User: The target is UPF0102 protein D6706_17615, from Chloroflexota.

Target sequence: MKHLNKRPKKSNKRGHQKKLGAWGESLAATHLKAKGYTILARNWRCAVGEIDLVAQVGETVVFVEVKTRRGRGYGTPEEGITRRKAQQLWQLAEMYLAEHELGDVDWQIDLVAVELDEQGKLLRCEHVPNVVWGW

Starting binder: QLFGKGKPVKLTPKQKKKFDKLMKEGKKEMQKLVAKGASEEELLKQLKKIKKKFKKYAKKNLPKSDSRRVMMQYRGGPGPFEVLLEYRKLKRQ

Here is the predicted structure of the unmutated complex.
């Protein structure tokens, strides 16, 4: 029952949480690819933080925050993006664009909410476009 | 932060009026689509068109750095994006 080949296995609490987050991000990437997105980067880091996924659809660059949880959260997934997080994501997006010389590209910030059961099995994957109205 | 690392973009009265008008017109366009039973995909496409109008005016009338910052100043206010957020709330009920 508990052994899905691709889902993380329990090791210790800290290691399990890292593997669960990485699994959630992998599921989000698969979900976006199925919708015709190309994944440009995963876990892109800079001095001010990290972008979970960078993707592209058509001519638009899409910066993706992935939220992985067990069970149902409160409210809509986009309500969980705080004002501070939105500002950080905007700053991260601009830094990515500058580093890759993409100064005049259309871009947006999306959320992918991944809900898992206690065994790490996918219950729901929801893509919420434009949680921050980018450029 | 609402203003990023500097002071908010100061707009001339003409610029503020134009941005406010774009937001009002965009909101009405989104509301019409909701009333016609448009899908979320159709609303997102319309929002993209509204964003392009906003962006075109900003690029023509502001320095590049101010253009991006004014976009951030408008993200949380009343306007077309608010219509999408409300649509999503209703769909989740």
């Amino acid at each position: 029952m508990k052994h899905l080949n691709k889902r993380p296995k329990k090791s210790n609490k800290r290691g399990h949480q890292k593997k669960l987050g990485a699994w959630g991000e992998s599921l989000a990437a698969t979900h976006l690819k199925a919708k015709g997105y190309t994944i440009l980067a995963r876990n892109w880091r800079c001095a001010v933080g990290e972008i979970d996924l960078v993707a592209q659809v058509g001519e638009t660059v899409v910066f993706v925050e992935v939220k992985t949880r067990r069970g149902r959260g409160y409210g809509t997934p986009e309500e969980g993006i705080t004002r501070r997080k939105a500002q950080q994501l905007w700053q991260l997006a601009e830094m990515y664009l500058a580093e890759h010389e993409l100064g005049d590209v259309d871009w947006q910030i999306d959320l992918v909410a991944v809900e898992l059961d206690e065994q790490g099995k996918l219950l729901r994957c929801e893509h919420v476009p434009n949680v921050v109205w980018g450029w | 932060q609402l203003f990023g690392k500097g002071k908010p973009v100061k707009l001339t009265p003409k610029q503020k009026k134009k941005f406010d008008k774009l937001m009002k017109e965009g909101k009405k366009e989104m509301q019409k689509l909701v009333a016609k039973g448009a899908s979320e995909e159709e609303l997102l496409k319309q929002l993209k068109k509204i964003k392009k109008k906003f962006k075109k005016y900003a690029k023509k009338n502001l320095p590049k750095s101010d253009s991006r910052r004014v976009m951030m100043q408008y993200r949380g206010g009343p306007g077309p994006f608010e219509v999408l957020l409300e649509y999503r709330k209703l769909k989740r009920q």

Expert: All structures and binding outcomes discussed here are computed predictions, not measurements.

User: What does F81I do? The binder's Phe81, in helix 4, rests against target Asn130, Val131 and Trp133.

Expert: It is predicted to weaken binding greatly. The mutant has no reliable placement on the target, so its contacts are unknown. A short, branched side chain may be unable to cover the surface the ring does.

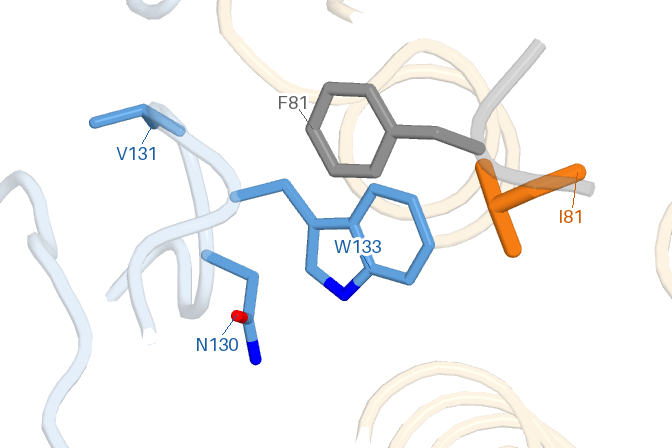
F81I overlaid on the earlier pose, with the old side chain gray, the new one orange, and target Asn130, Val131 and Trp133 blue. In every panel, a dashed line is a polar contact in that particular model; the text goes by what most predictions agree on, which may be fewer bonds.

User: And F81L, replacing the same ring with leucine?

Expert: This mutant is inferior to the starting design by the score, and its pose is also uncertain. Hydrophobicity alone seems insufficient here.

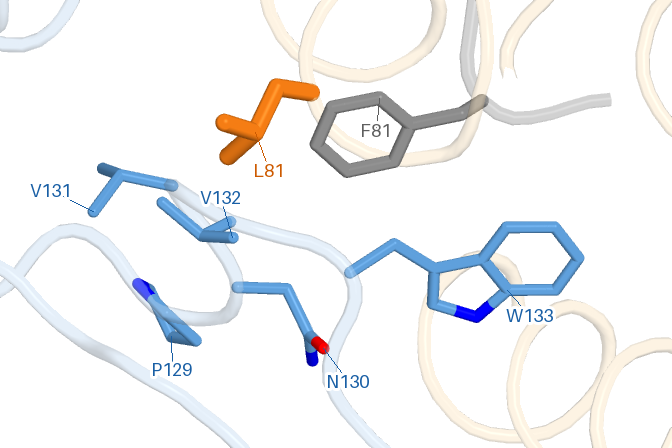
F81L overlaid on the earlier pose, beside target residues Pro129 through Trp133.

User: What about G6L with F81H? Binder Gly6 is in a loop and has no stable target contact.

Expert: The predicted effect is positive, and this becomes the best design so far. His81 hydrogen-bonds to the target's Asn130 backbone and lies against Val132 and Trp133, while Leu6 only grazes target Gln87. Binder Phe3 also gains contact with target Met95. Histidine plausibly suits this loop by combining a flat ring with a polar group, though this mutant cannot separate the two edits.

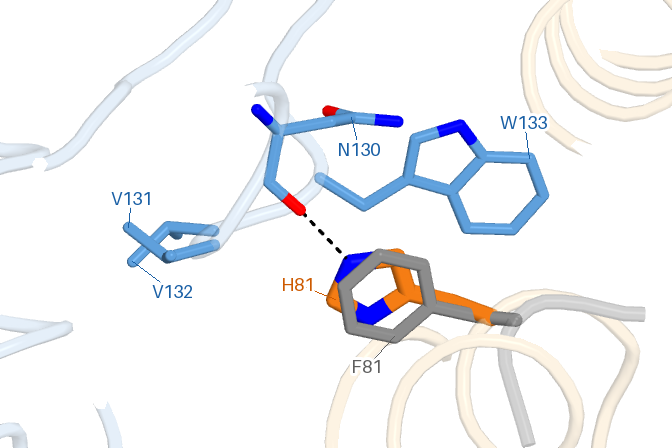
F81H beside target Asn130, Val131, Val132 and Trp133.

User: Keeping both, what if we add F3N and L47Y? Loop residue Phe3 touches target Met95 and makes a backbone hydrogen bond to Gln91; Leu47, in helix 2, touches target Trp133.

Expert: The pair is predicted to be very harmful. Asn3 has no lasting contact, while Tyr47 meets target Asn130 and Trp133. Binder Lys51 trades its bonds to the target's Trp107 and Trp135 backbones for one to Asn130. Either the missing phenylalanine or crowding by tyrosine could be responsible.

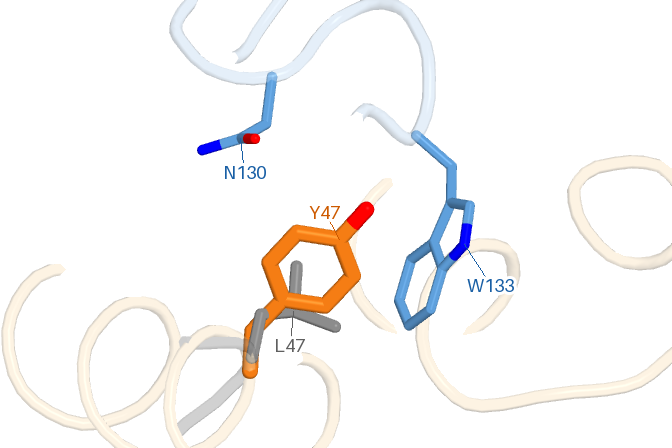
L47Y with target Asn130 and Trp133.

User: How does H81L fare? It removes the ring that bonds to target Asn130 and touches Val132 and Trp133.

Expert: It is far inferior by the score, so His81 stays. Once again leucine gives no dependable pose, perhaps because it offers neither a flat face nor a side-chain hydrogen bond.

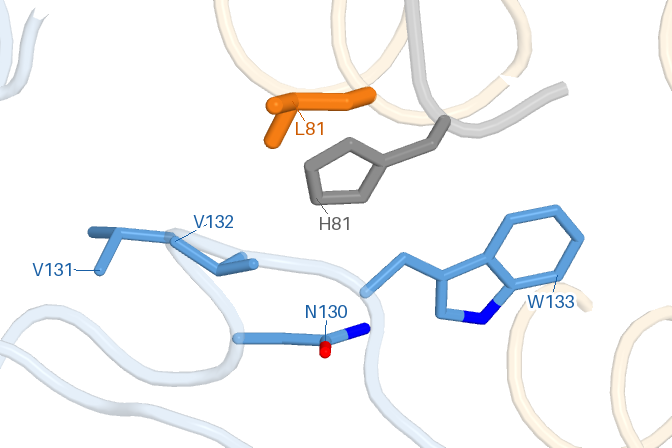
H81L overlaid on the earlier pose, near target Asn130 through Trp133.

User: What happens with G77E? Gly77 sits in a binder loop, with no regular partner on the target.

Expert: It is predicted to strengthen binding greatly, and joins G6L and F81H in the best design so far. Glu77 has no regular partner either, so direct contact does not explain the gain. Elsewhere, binder Leu44 reaches target Asn130, binder Phe54 meets target Trp135, and binder Leu47 leaves target Trp133. Binder Lys51 now bonds to the target backbone at Gly134 instead of Trp107 and Trp135. Replacing a flexible glycine may settle the loop and adjust how the helices sit.

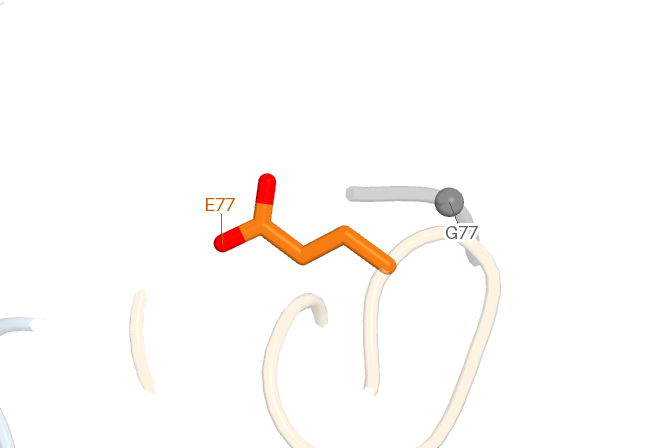
G77E, with no target residue near enough to draw.

User: From that design, what about R68S with R92H? Arg68, in helix 3, touches target Gly103. Arg92, in helix 4, lies along target Thr76, Pro77 and Glu78, forming salt bridges with Glu78 and Glu126.

Expert: The predicted effect is strongly negative. Ser68 loses steady contact, and His92 keeps only target Thr76. Losing a long, positive side chain between two glutamates is a likely cause, although either edit may contribute.

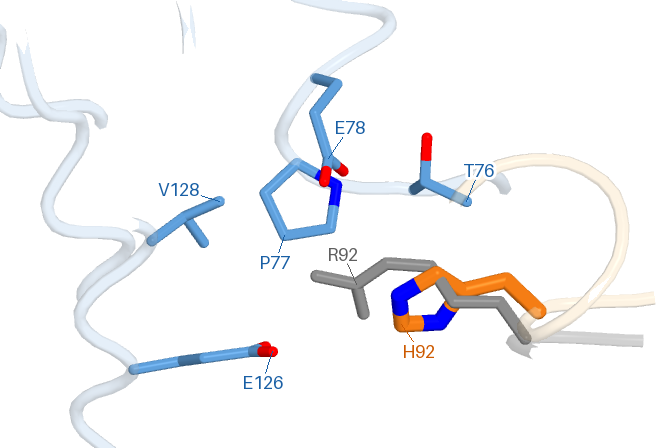
R92H among target Thr76, Pro77, Glu78, Glu126 and Val128.

User: And R75K with L84F? Loop residue Arg75 leans on target Trp90, and Leu84, in helix 4, just brushes target Asn130.

Expert: Together they are predicted to weaken binding sharply. The binder shifts, with Lys75 touching target Ala86 and making a backbone hydrogen bond to Arg83, and Phe84 skimming target Pro129. Binder Met23 loses target Trp133. The new contacts apparently fail to make up for the disturbed tryptophan packing.

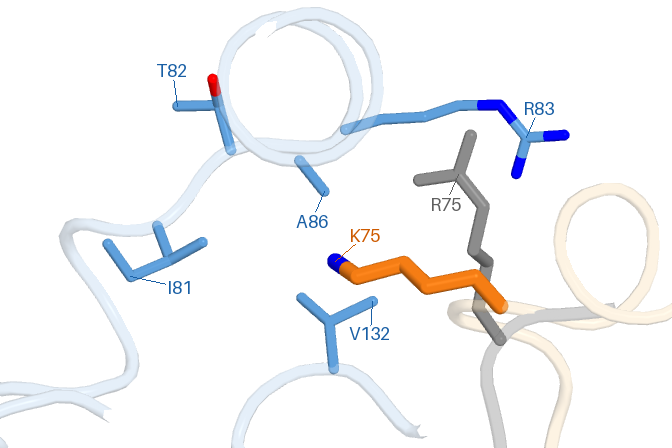
R75K, with the old binder overlaid on the new pose, near target Ile81, Thr82, Arg83, Ala86 and Val132.

User: What do K51Q and Y74F do together? Lys51, in helix 2, runs along target Trp133, Gly134 and Trp135 and bonds to the Gly134 backbone. Loop residue Tyr74 makes a backbone hydrogen bond to target Trp135.

Expert: By the score, the mutant is far inferior to the best design so far. Gln51 still touches both tryptophans and bonds to the target's Gly134 and Trp135 backbones, but Phe74 has no stable contact. Binder Lys55 and Met71 also lose their bonds to target Trp135, suggesting a looser hold on the end of the target chain.

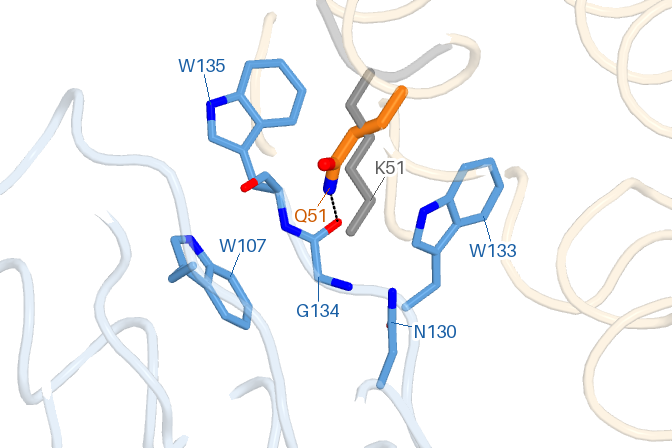
K51Q with target Trp107, Asn130, Trp133, Gly134 and Trp135.

User: What about Y74F alone, at that backbone link to target Trp135?

Expert: It is predicted to be very harmful by itself. Phe74 disengages, and binder Lys51 and Met71 lose their bonds to target Gly134 and Trp135, respectively. Since the original link uses the backbone, the tyrosine hydroxyl probably matters indirectly, perhaps by holding the loop in shape.

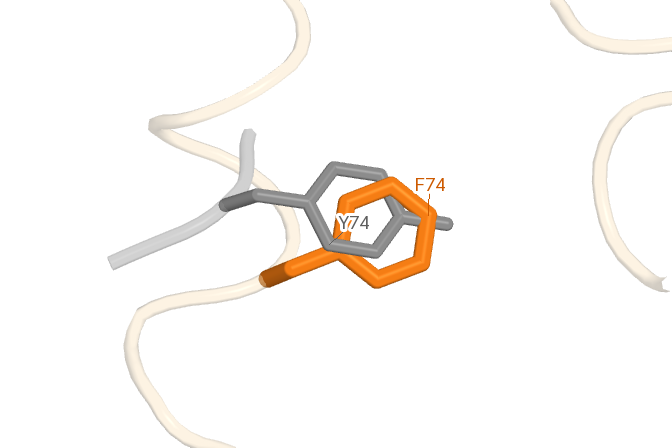
Y74F, with the old binder overlaid on the new pose and no target residue close enough to show.

User: How about M71I with R88I? Met71, in helix 3, touches target Trp135 and makes a backbone hydrogen bond to it. Arg88, in helix 4, touches target Val128 and bonds to the Pro129 backbone.

Expert: Their predicted effect is strongly negative. Ile71 still meets target Trp135 and Ile88 meets target Val128, but both hydrogen bonds disappear and the pose moves. Nonpolar contact alone may not hold the binder in register.

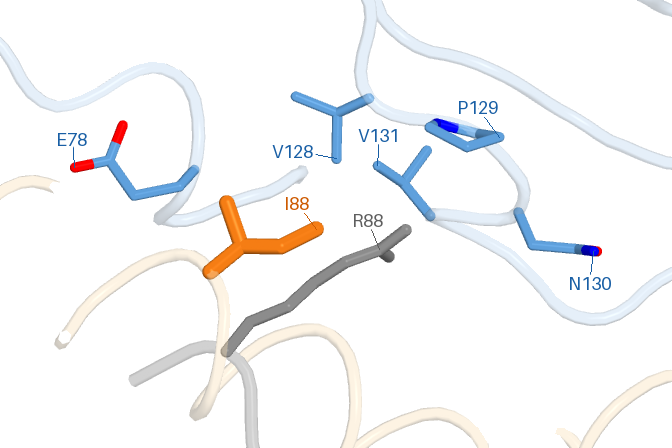
R88I near target Glu78 and Val128 through Val131.

User: And M72I? Met72, also in helix 3, sits against target Trp90 and Glu94.

Expert: This edit is predicted to weaken binding substantially. Ile72 holds neither contact, and binder Tyr74 loses its bond to target Trp135. Methionine's longer, flexible chain probably reaches a surface that isoleucine cannot.

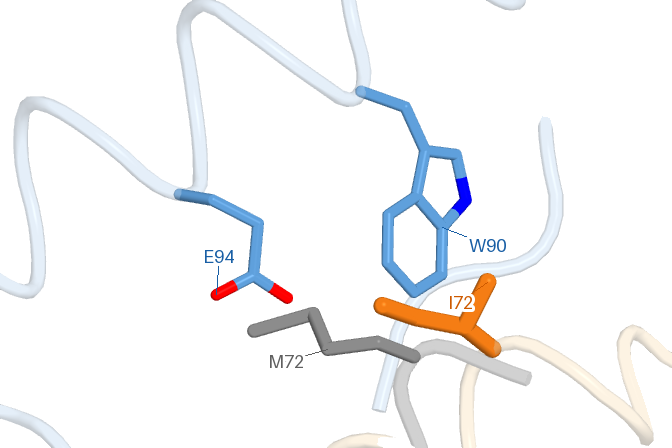
M72I beside target Trp90 and Glu94.

User: What if R88A and R92M replace the arginines facing target Val128 and Pro129 and the acidic pair, Glu78 and Glu126?

Expert: That mutant is far inferior by the score. In a shifted pose, Ala88 touches target Glu126, and Met92 touches target Glu78 and Arg124. Neither side chain can supply the former hydrogen bond or salt bridges, which likely accounts for the decline.

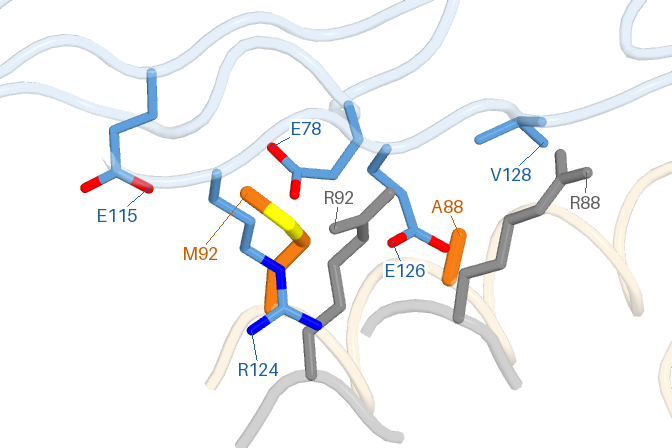
R88A and R92M, with the old binder overlaid on the new pose, near target Glu78, Glu115, Arg124, Glu126 and Val128.

User: What comes of F3S with L84Q? Binder Phe3 now only grazes target Gln91 and Glu94, as binder Leu84 does target Asn130.

Expert: They are predicted to be highly harmful. Ser3 has no persistent contact, Gln84 brushes target Pro129, and the binder moves, separating its Phe54 from target Trp135. Such light original contacts explain little; these hydrophobic residues might instead support the binder's own fold.

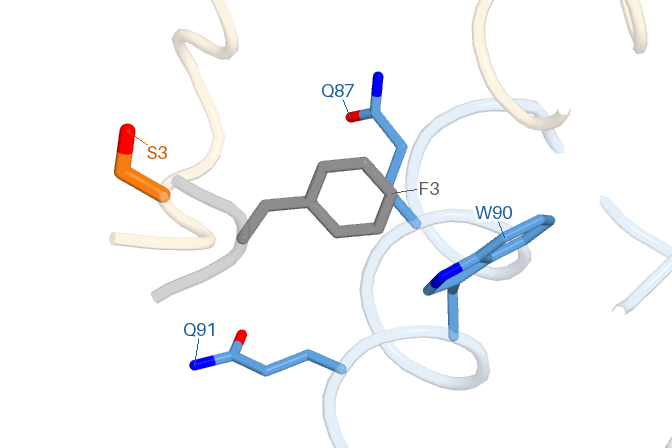
F3S near target Gln87, Trp90 and Gln91.

User: What does R92Q do alone, where arginine bridges target Glu78 and Glu126?

Expert: It is predicted to weaken binding. Gln92 makes only glancing contact with target Glu78 and Glu79, and both salt bridges are gone. This single edit suggests that the acidic patch favors positive charge and reach over simple polarity.

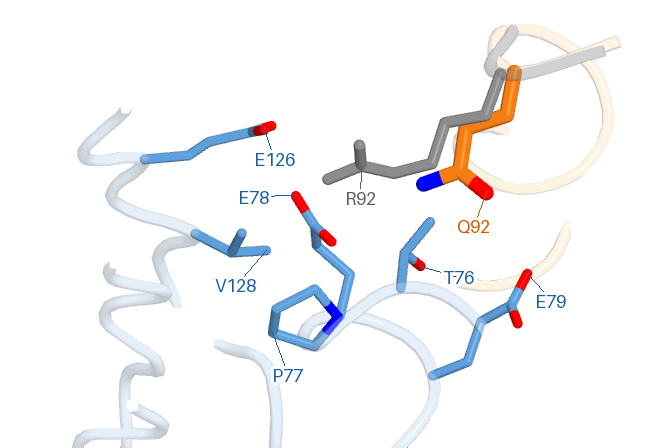
R92Q with target Thr76 through Glu79, Glu126 and Val128.

User: And H81P, at the histidine that contacts target Asn130, Val132 and Trp133?

Expert: The predicted effect is large and negative. Pro81 retains only target Trp133, and the pose changes. Proline cannot donate the hydrogen bond and may also distort this part of helix 4.

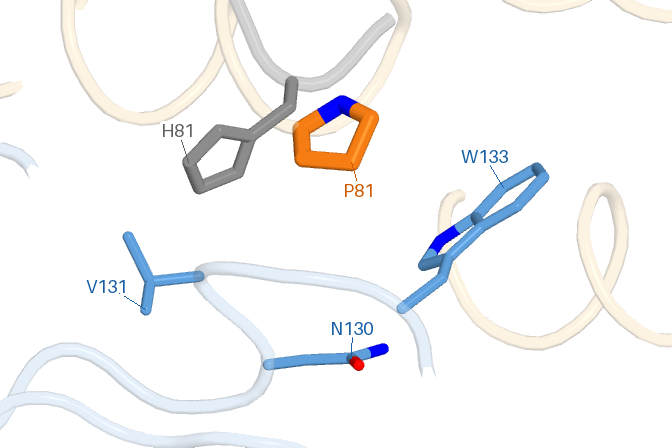
H81P, with the old binder overlaid on the new pose, beside target Asn130, Val131 and Trp133.

User: How does K51Q fare by itself, replacing the lysine along target Trp133, Gly134 and Trp135?

Expert: It is far inferior by the score. Gln51 touches both tryptophans but lacks the bond to target Gly134, and binder Tyr74 loses its bond to target Trp135. Glutamine also fares poorly alongside Y74F, where it does bond to the backbone, so lysine's length or charge may matter beyond that bond.

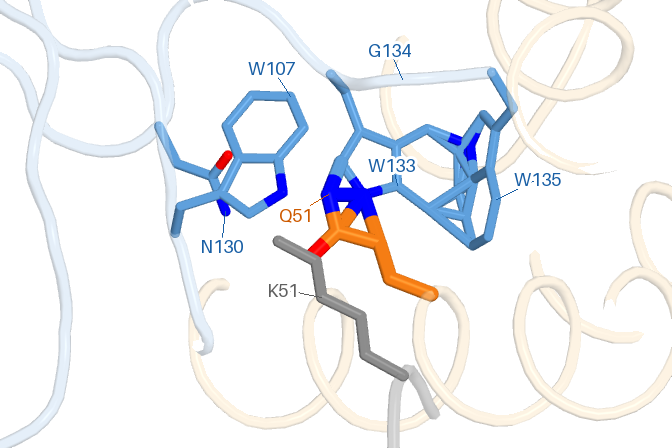
K51Q among target Trp107, Asn130 and Trp133 through Trp135.

User: What about K55W with H81W? Lys55, in helix 2, forms a salt bridge with target Asp106 and both touches and bonds to Trp135. His81 bonds to target Asn130.

Expert: The pair is predicted to be severely harmful. No trustworthy pose emerges, so contacts cannot explain it. Excess bulk and lost polar interactions are both plausible causes.

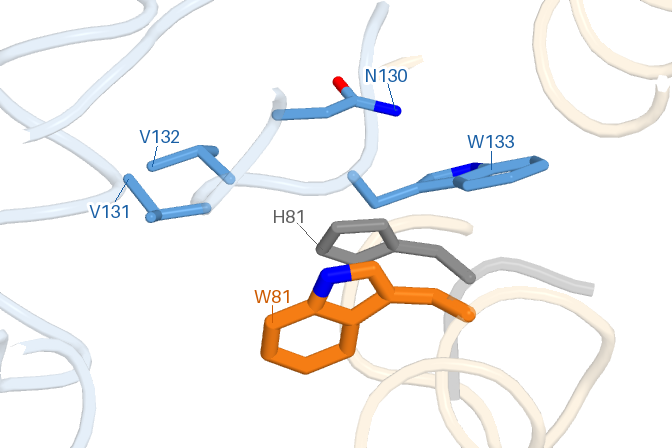
H81W near target Asn130, Val131, Val132 and Trp133.

User: What if H81F restores the original ring in place of the histidine bonded to target Asn130?

Expert: The reversal is predicted to weaken binding greatly. Phe81 lies against target Asn130, Val131 and Trp133 without the hydrogen bond, and the binder shifts, losing its Phe54 contact with target Trp135. With Leu6 and Glu77 unchanged, this isolates histidine's value, probably as a ring that also anchors to the backbone.

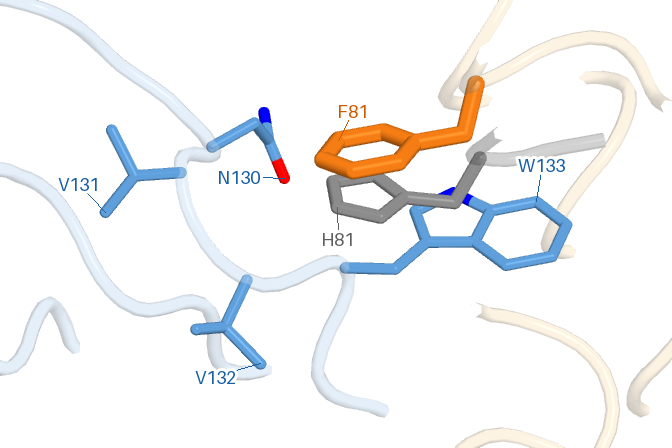
H81F beside target Asn130, Val131, Val132 and Trp133.

User: Which design is best overall?

Expert: The one carrying G6L, G77E and F81H. It is far superior to the start by the score, and its interface is predicted with confidence.

Final sequence: QLFGKLKPVKLTPKQKKKFDKLMKEGKKEMQKLVAKGASEEELLKQLKKIKKKFKKYAKKNLPKSDSRRVMMQYRGEPGPHEVLLEYRKLKRQ

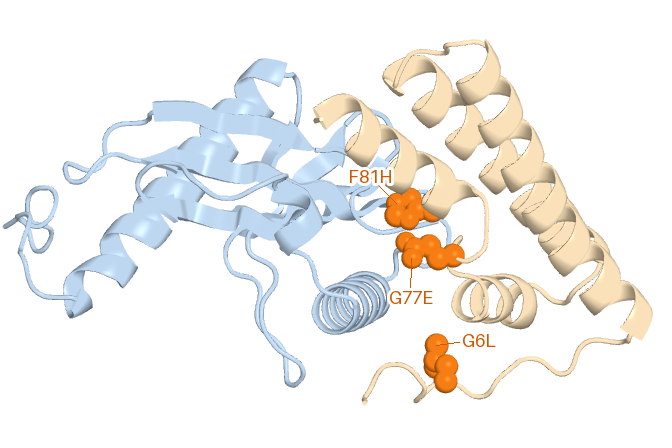
The final complex, with the target pale blue, the binder pale orange and the side chains changed from the start as orange spheres.

User: What does this target want from a binder?

Expert: The predictions favor covering the target's terminal stretch, Pro129 to Trp135, while hydrogen-bonding to its backbone. Binder Met23, Lys51, Pro80 and His81 surround target Trp133, and binder Lys51, Phe54, Lys55 and Met71 surround target Trp135. Among the residues tried, they favor histidine's polar ring at binder position 81 and lysine's long, charged chain at 51.

Around that core, they favor methionine at binder position 72 against target Trp90, and arginine at 92 between target Glu78 and Glu126. Binder Arg88 bonds to the target's Pro129 backbone, and binder Lys55 and Lys59 pair with target Asp106 and Asp104, though none of those three is tested alone. In the binder loop, tyrosine at 74 and glutamate at 77 are preferred, probably for their effect on its shape.

The predictions argue against purely nonpolar side chains at 81, removing the charge at 51 or 92, shortening the reach at 72, and treating lightly contacting positions as free to change.